Interviewer: The target is the DUF5071 domain-containing protein from Butyrivibrio fibrisolvens, and the binder is a nanobody.

Target, numbered sequentially along the chain: MSTKTNQNSNKNSAAGLLALVPKNKFDDRNLDKINVLSDSEMQVIMKDLLEWTKDINWPIALPIINILSKRENIVIPYLKEVFKSQDWEWETWILKYLVSGFTNESINKIKKELKEIVYMDIVDDDFVELQALIRELYIK

Starting nanobody, numbered the same way: QVQLVESGGGLVRTGGSLRLSCAASGSGSSFLAMKWYRQAPGLQREWIATIIHPDLVTYASSVEGRFTGSRENEETVYLYLNNLEPEDTAVYYCEVRILRGFRSYWGQGTQVTVSS

A model of the two together, with the target as the first chain:
Amino acid sequence: MSTKTNQNSNKNSAAGLLALVPKNKFDDRNLDKINVLSDSEMQVIMKDLLEWTKDINWPIALPIINILSKRENIVIPYLKEVFKSQDWEWETWILKYLVSGFTNESINKIKKELKEIVYMDIVDDDFVELQALIRELYIK
Amino acid sequence: QVQLVESGGGLVRTGGSLRLSCAASGSGSSFLAMKWYRQAPGLQREWIATIIHPDLVTYASSVEGRFTGSRENEETVYLYLNNLEPEDTAVYYCEVRILRGFRSYWGQGTQVTVSS
Repeated sequence: MSTKTNQNSNKNSAAGLLALVPKNKFDDRNLDKINVLSDSEMQVIMKDLLEWTKDINWPIALPIINILSKRENIVIPYLKEVFKSQDWEWETWILKYLVSGFTNESINKIKKELKEIVYMDIVDDDFVELQALIRELYIK
Repeated sequence: QVQLVESGGGLVRTGGSLRLSCAASGSGSSFLAMKWYRQAPGLQREWIATIIHPDLVTYASSVEGRFTGSRENEETVYLYLNNLEPEDTAVYYCEVRILRGFRSYWGQGTQVTVSS
């Protein structure tokens, strides 16, 4: 007679949750399972999920963004890291396709990180586009 | 100045369908998220759907499966209301967020009345 106690307060272990992360840009096999994770379970893989939004043209990118759009309260802390990444295309995609749908309260929580981009002096075409986009946020 | 016009409301029988439209205009700035809300008499305004992109549509659980949102272009979204019930009776509002300031603008609403 075997008595095993599973102490994972989530339905899955950390290894099991990481196994849900897409393995390539076409891998949509686990999206339904990811969509129903608890907030605490999703946060275990949040950084890995966000990596799949770096190129909006990847087939998996918009589906992941759609899942995250339903969880703005838990995604905000991770977006602060995105807006510090200096991956200007990624930041642009996140701003346009994810953040634009957030409440003003949630957007206010990342305004510091966005303002820092406005005042940076970087010579890069993708950065200039991002900076122009963010400056529009502050034009009355 | 930004203007939003909702249309397509009306009187319909239980089980019927309607298509609501929302058209935004009057800004040189990009129109980003467009959202649908409704407000029944005596109740608070209820979020229904958010439409950021033709492939990025989210719904309130109360309407998922019955209502479908779509986006024709940056300025125009639709809300298809199917299998309507008397409880769906409300004024339906559209909200648009523009890039400039992430400012939001609202339309005047369109009345939907579902009779038994």

Every effect on binding discussed here comes from a computed score of the modelled interface, not from an experiment.

Hypothetically, would Ala33Asn make this binder worse at binding the target or better?

Designer: Ala33 is in CDR1, where its small side chain only grazes the target's Ser100 and Gly101. The prediction is worse, by a wide margin. The model can't place the variant reliably, so there are no new contacts to read. One possible reason is that asparagine brings both bulk and polarity to a spot that held a very small side chain. The starting nanobody stays as the working design.

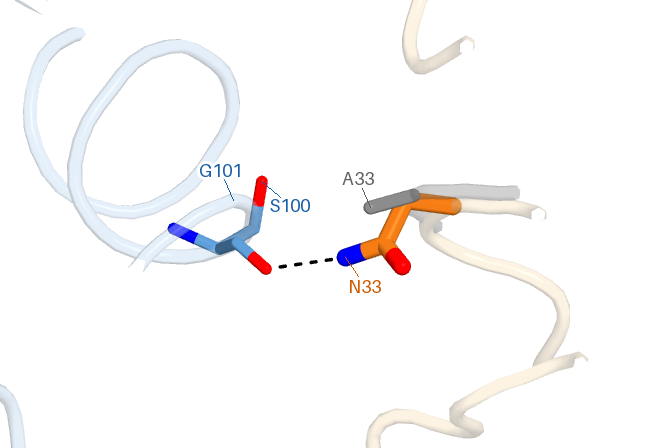
Ala33Asn in close-up, with the old side chain in gray, the new one in orange and the target's Ser100 and Gly101 in blue. Each close-up shows one of several predicted models, with close polar atoms joined by dashes; some don't hold up in repeat predictions, and the text doesn't count them.

Interviewer: Would you be able to tell me whether His53Ile/Arg97Ser/Phe102Met damages the interface between this binder and the target?

Designer: Three binder residues change at once. His53, in CDR2, lies against the target's Tyr97. Arg97, in CDR3, hydrogen-bonds to the backbone of Ser100 and Phe102 and to Asn104. Phe102, also in CDR3, fills a largely greasy patch formed by Leu95, Val99, Ser100, Ile107 and Leu137.

Yes, binding likely suffers, and badly. No dependable placement comes out of the model. Serine is too short and uncharged to stand in for arginine, which may be part of the problem, but the three swaps can't be separated. The working design is unchanged.

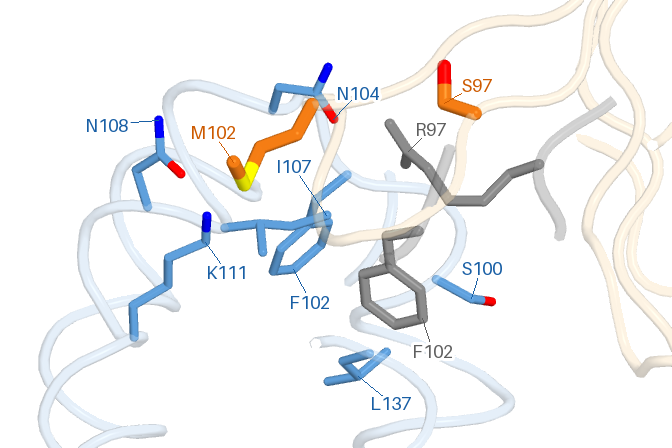
Arg97Ser and Phe102Met, with the variant laid onto the earlier design's pose, near the target's Ser100, Phe102, Asn104, Ile107 and Leu137.

Interviewer: Assuming the His53Ile/Leu99Tyr/Arg100Asn variant were built, would it beat the working design at binding the target?

Designer: Again His53 starts out against the target's Tyr97. In CDR3, Leu99 rests on Leu133 and Glu136, while Arg100 lies along Ile139.

Probably not; it is predicted to fall far short. The model has no trustworthy arrangement to offer for any of the three new side chains. Asparagine is shorter than arginine and may cover Ile139 less well, though nothing here isolates that swap from the other two. We stay with the starting sequence.

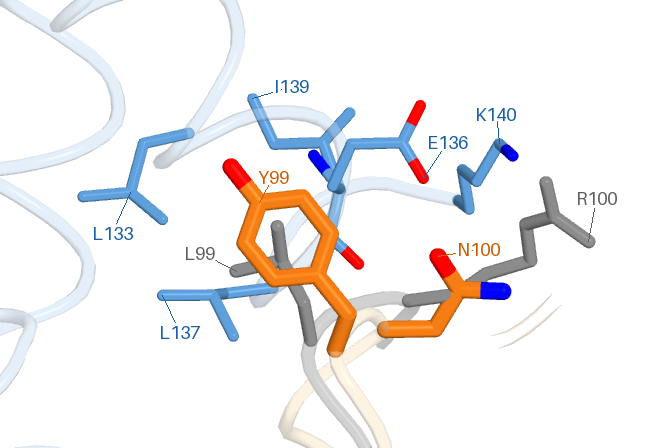
Leu99Tyr and Arg100Asn beside the target's Leu133, Glu136, Leu137, Ile139 and Lys140.

Interviewer: Is complex formation with the target favoured or disfavoured by Ser104Thr?

Designer: Ser104 sits late in CDR3 and has no lasting contact with the target. The swap adds just one methyl group.

Favoured, and strongly, according to the prediction. Thr104 itself only skims the target's Asn104. Elsewhere, the binder's Ala33 now rests on Ser100 and His53 reaches Leu62. The swap is alone, so the gain belongs to it, but such small contact changes don't account for its size. Ser104Thr is carried forward into the working design.

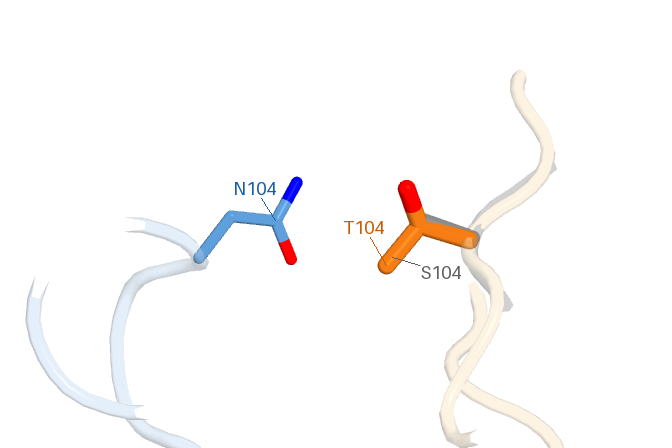
Ser104Thr near the target's Asn104, with the old binder laid onto the new pose.

Interviewer: With Thr104 in place, I'm curious, and would appreciate your insight, about whether Ala33Asn is now predicted to hold the target more firmly than the working design does.

Designer: Ala33 has a firmer starting point this time, since it now rests against the target's Ser100.

No, much less firmly, by the prediction. As before, the modelled pose is too uncertain to interpret. The added size and polarity may again be the difficulty, and Thr104 hasn't relieved it. Ala33 stays.

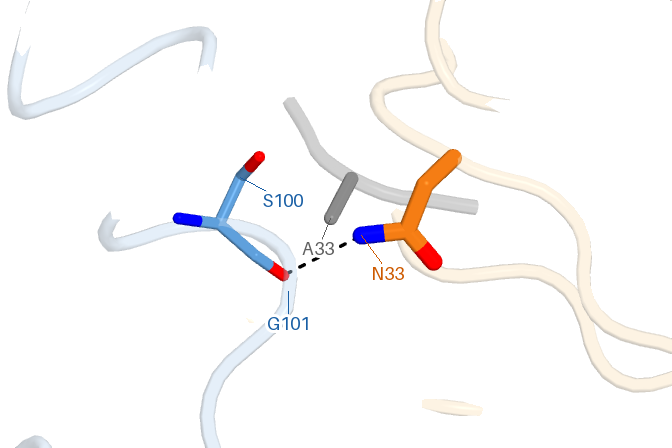
Ala33Asn, in the background carrying Thr104, beside the target's Ser100 and Gly101.

Interviewer: Hypothetically, would Gly28Lys/Leu56Gln/Arg100Ser make this binder worse at binding the target or better?

Designer: Gly28, in CDR1, touches nothing steadily, and in the working design neither does Arg100 in CDR3. Leu56, in CDR2, is the busy one, nestled against the target's Ile65, Asn66 and Tyr97.

Worse, and the predicted drop is large. Gln56 swaps that packing for a hydrogen bond to the backbone of Tyr97. Ser100 of the binder now leans on the target's Glu136, Lys28 finds no partner, and the binder's Ala33 loses Ser100. Giving up greasy contact at position 56 is a plausible cause, but the swaps came as a set. None is kept.

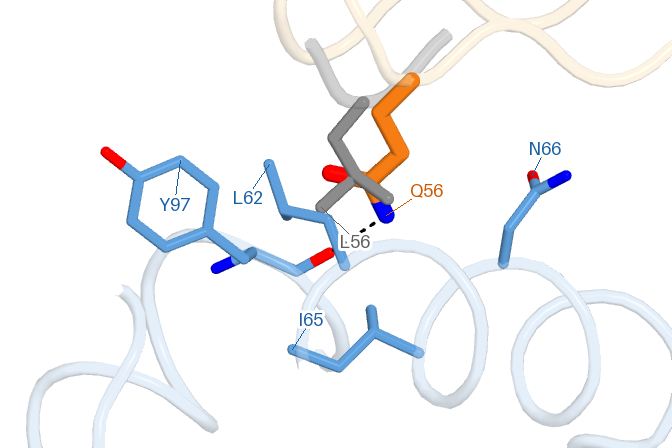
Leu56Gln beside the target's Leu62, Ile65, Asn66 and Tyr97.

Interviewer: Would you be able to tell me whether His53Ile, on its own this time, damages the interface between this binder and the target?

Designer: His53 currently packs against the target's Leu62 and Tyr97.

Yes, binding likely suffers, a plain loss rather than a collapse. Ile53 keeps both neighbours. The binder's Thr58 even gains a hydrogen bond to Ser69, its Tyr59 gains one through its backbone to Lys70, and its Glu64 forms a salt bridge with Lys70. Against that, Ala33 drops Ser100 and Phe102 drops Val99. The contact list alone doesn't explain the result. His53 remains in the working design.

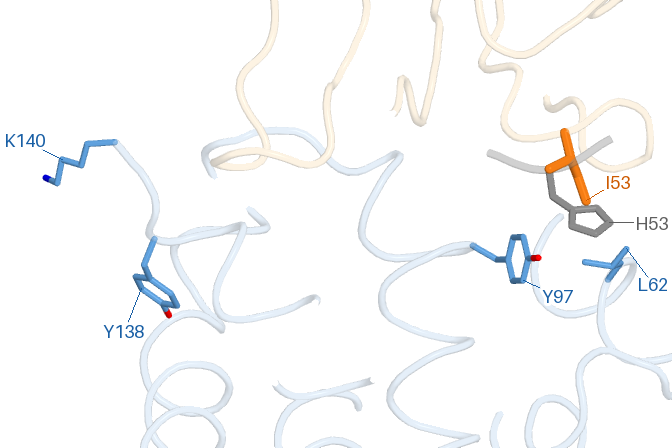
His53Ile beside the target's Leu62, Tyr97, Tyr138 and Lys140.

Interviewer: Assuming the Ala33Asn/Asp55Glu/Arg103Ala variant were built, would it beat the working design at binding the target?

Designer: Ala33 rests on the target's Ser100. Asp55, in CDR2, just brushes Leu62, and Arg103, in CDR3, has no stable contact.

Probably not; it is expected to fall well short. No reliable pose emerges, so the new contacts can't be described. Ala33Asn has already done badly by itself in this background, so it may be weighing on the trio, though the other two swaps can't be cleared. Nothing changes in the working design.

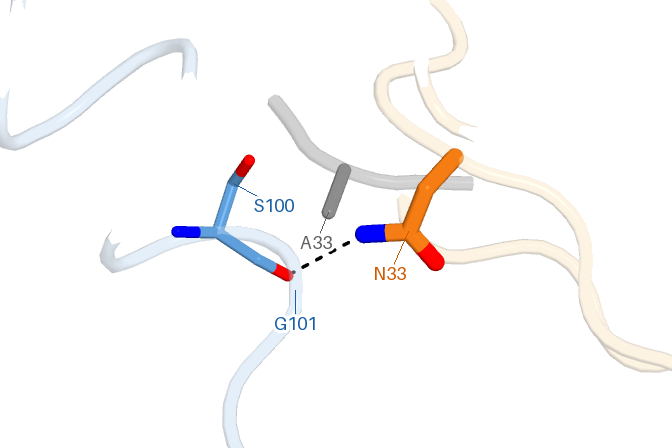
Ala33Asn, from the variant that also carries Asp55Glu and Arg103Ala, beside the target's Ser100 and Gly101.

Interviewer: Is complex formation with the target favoured or disfavoured by Thr50His?

Designer: Thr50, at the start of CDR2, barely meets the target's Gly101.

Disfavoured, and heavily so in the prediction. His50 does press more fully against Gly101, yet the binder's Ala33 loses its contact with Ser100. Probably the larger ring crowds a place that suits a smaller side chain. This swap was made alone, so the loss is its own, and Thr50 stays.

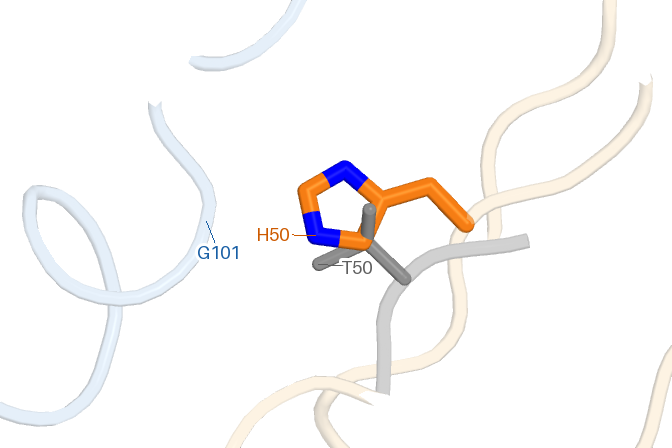
Thr50His beside the target's Gly101.

Interviewer: I'm curious, and would appreciate your insight, about whether Ala33Asn/Met34Phe/His53Ile is predicted to hold the target more firmly than the working design does.

Designer: Ala33 packs on the target's Ser100, and His53 on Leu62 and Tyr97. Met34, in CDR1, makes no steady contact.

Yes, more firmly, the model predicts, by a clear step. Asn33 now hydrogen-bonds to Ser100, both backbone and side chain. Ile53 keeps Leu62 and Tyr97. Thr58 of the binder gains hydrogen bonds to Asn66 and Ser69, and Glu64 a salt bridge with Lys70. Some packing on Ser100 and Gly101 by Leu32, Lys35 and Arg97 is lost.

Interviewer: Yet two of those swaps looked harmful alone.

Designer: They did, so the combination matters. Phe34 may help Asn33 settle, but it was never tried alone. All three swaps join the working design.

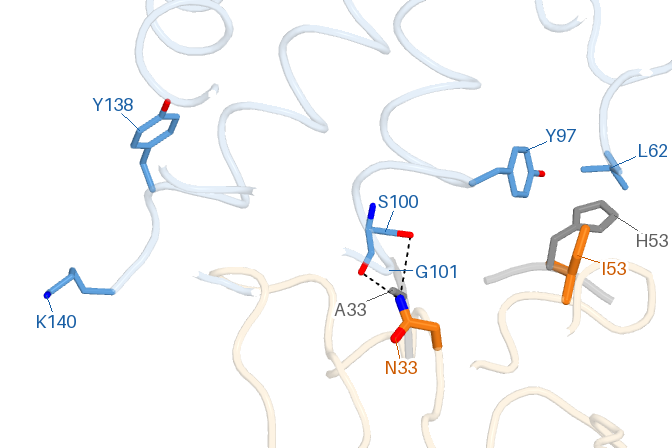
Ala33Asn and His53Ile beside the target's Leu62, Tyr97, Ser100, Gly101, Tyr138 and Lys140.

Interviewer: Hypothetically, would Phe31Ile/Asp55Glu/Val57Ile make this binder worse at binding the target or better?

Designer: Phe31, in CDR1, has no steady contact. Asp55 brushes the target's Leu62, and Val57, in CDR2, hydrogen-bonds to Asn66 through its own backbone.

Better, by a plain predicted margin. Yet the contacts hardly move: Ile31 still touches nothing steadily, Glu55 still brushes Leu62, and Ile57 keeps the backbone hydrogen bond. The binder's Ile53 even lets go of Leu62. So the contacts don't reveal the source of the gain, and no single swap can claim it. All three are carried forward.

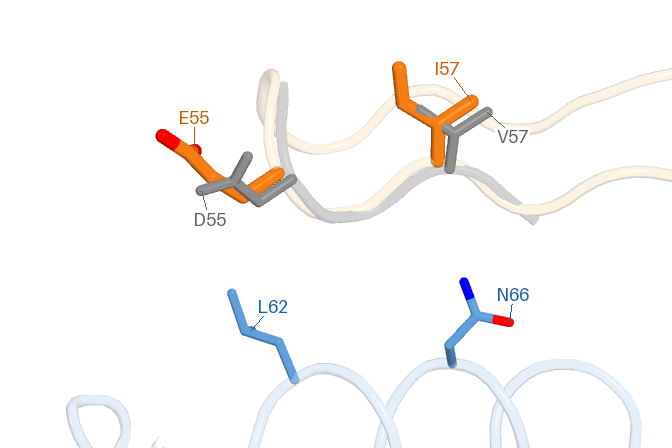
Asp55Glu and Val57Ile beside the target's Leu62 and Asn66.

Interviewer: Would you be able to tell me whether Ile57Asn/Arg97Ser/Leu99Asp damages the interface between this binder and the target?

Designer: Ile57 holds the target's Asn66 through its backbone. Arg97 hydrogen-bonds to the backbone of Ser100 and Phe102 and to Asn104. Leu99 packs on Glu136.

Yes, binding likely suffers, and severely. The model settles on no believable pose. Asp99 would put a negative charge near the target's negatively charged Glu136, a likely source of repulsion, although the other swaps may matter as much. The working design keeps all three of its residues.

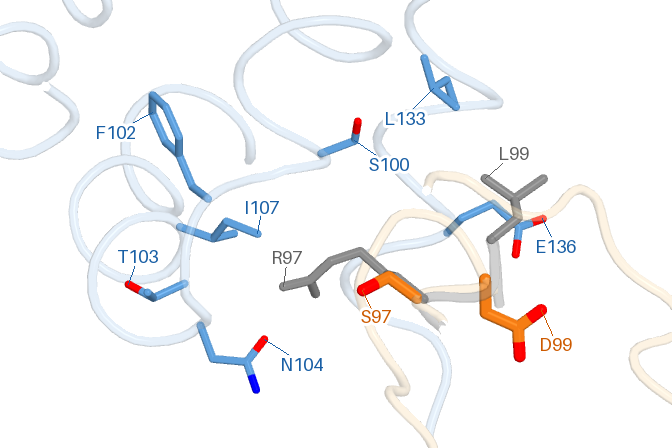
Arg97Ser and Leu99Asp, with the variant laid onto the earlier design's pose, near the target's Ser100, Phe102, Asn104, Leu133 and Glu136.

Interviewer: Assuming the Arg97Lys/Arg100Tyr/Gly101Asn variant were built, would it beat the working design at binding the target?

Designer: Arg97 has the hydrogen bonds I just described. Arg100 packs on the target's Ile139, and Gly101 of the binder shares a backbone-to-backbone hydrogen bond with Glu136.

Probably not; the prediction has it far behind. Once more the pose can't be trusted. Lysine keeps arginine's positive charge but has fewer groups for hydrogen bonding, which may weaken that anchor. The blame can't be divided among the three, and none is adopted.

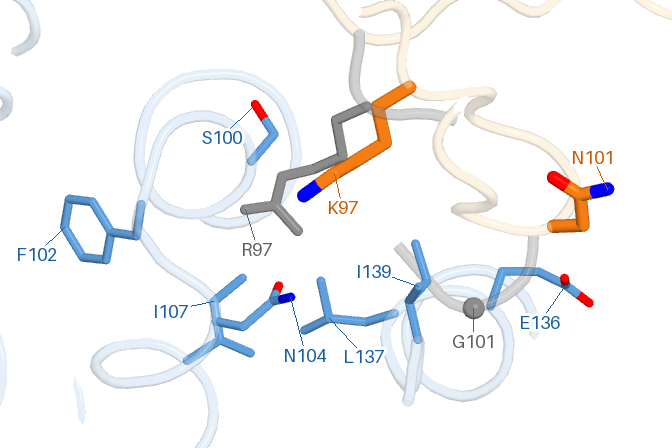
Arg97Lys and Gly101Asn beside the target's Ser100, Phe102, Asn104, Glu136 and Ile139.

Interviewer: Is complex formation with the target favoured or disfavoured by Leu99Arg?

Designer: Leu99 packs on the target's Glu136.

Neither; formation is predicted to be about equally likely. Arg99 forms a salt bridge with Glu136, packs on it and on Leu133, and the binder's Leu32 regains Ser100. Opposite charges suit each other here, but the cost of pulling a charged side chain out of water may cancel the benefit. With no advantage shown, Leu99 stays.

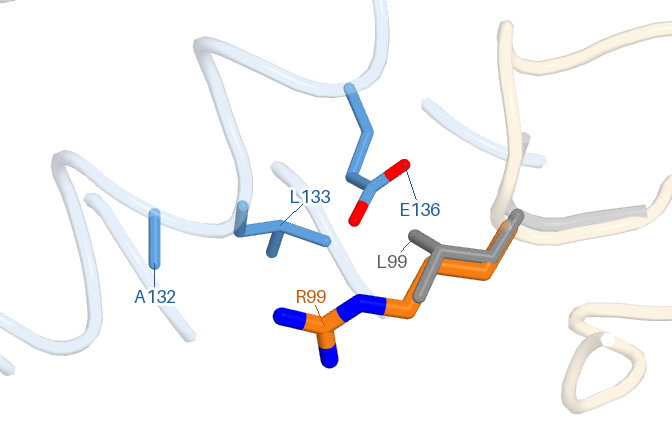
Leu99Arg beside the target's Ala132, Leu133 and Glu136.

Interviewer: I'm curious, and would appreciate your insight, about whether Leu56Ile/Phe102Gly/Arg103Ser is predicted to hold the target more firmly than the working design does.

Designer: Leu56 packs on the target's Ile65, Asn66 and Tyr97. Phe102 covers Leu95, Ser100, Glu136 and Leu137, and Arg103 lightly touches Ile139 and Lys140.

No, far less firmly, in the prediction. The model gives no pose worth reading. Glycine has no side chain to replace the phenylalanine ring, so lost packing is a reasonable suspect, with the usual caution about grouped swaps. The working design stands.

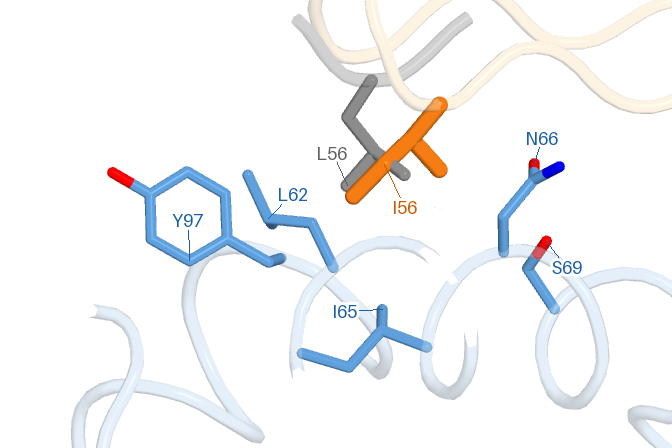
Leu56Ile beside the target's Leu62, Ile65, Asn66, Ser69 and Tyr97.

Interviewer: So which design ends up best?

Designer: The one carrying Phe31Ile/Ala33Asn/Met34Phe/His53Ile/Asp55Glu/Val57Ile/Ser104Thr. It is predicted to bind far better than the starting nanobody, through a confidently modelled interface.

Final nanobody: QVQLVESGGGLVRTGGSLRLSCAASGSGSSILNFKWYRQAPGLQREWIATIIIPELITYASSVEGRFTGSRENEETVYLYLNNLEPEDTAVYYCEVRILRGFRTYWGQGTQVTVSS

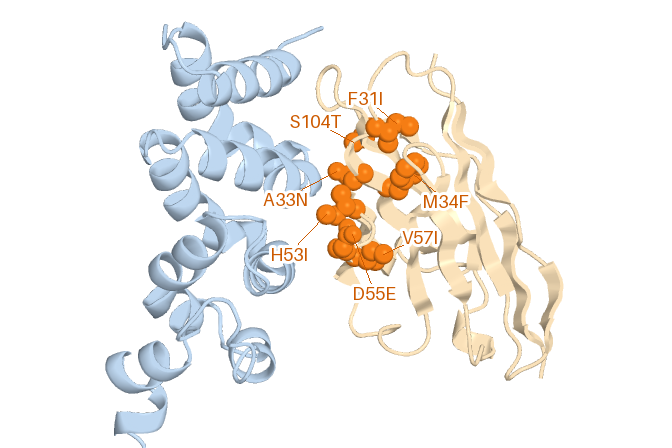
The whole final complex, with the target in pale blue, the binder in pale orange and the side chains that differ from the start as orange spheres.

Interviewer: What does this target want from a binder?

Designer: In CDR3, the predictions favour arginine at position 97, reaching the backbone of the target's Ser100 and Phe102 and also Asn104. Serine and lysine both appear only in failed groups. They also favour a large aromatic at 102 against Leu95 and Leu137; methionine and glycine fail there, again in company. Gly101 pairs with Glu136 through its backbone, and its one replacement sank with its group. At 99, leucine and arginine come out level, while a negative charge facing Glu136 looks unwise.

Interviewer: And the other two loops?

Designer: In CDR2, the predictions favour leucine at 56 for Ile65 and Tyr97, threonine rather than bulkier histidine at 50 by Gly101, and threonine at 58, which hydrogen-bonds to Asn66 and Ser69. In CDR1, Lys35 hydrogen-bonds to the backbone of Gly101 and was never varied. Asn33 reaches the backbone of Ser100, but it is favoured only alongside Phe34 and Ile53; alone, it is predicted to fail. So avoid judging a swap there without its neighbours, and avoid trading away greasy packing or the Arg97 anchor. Thr104 is the reminder that a residue with hardly any contact can still shift the prediction a great deal.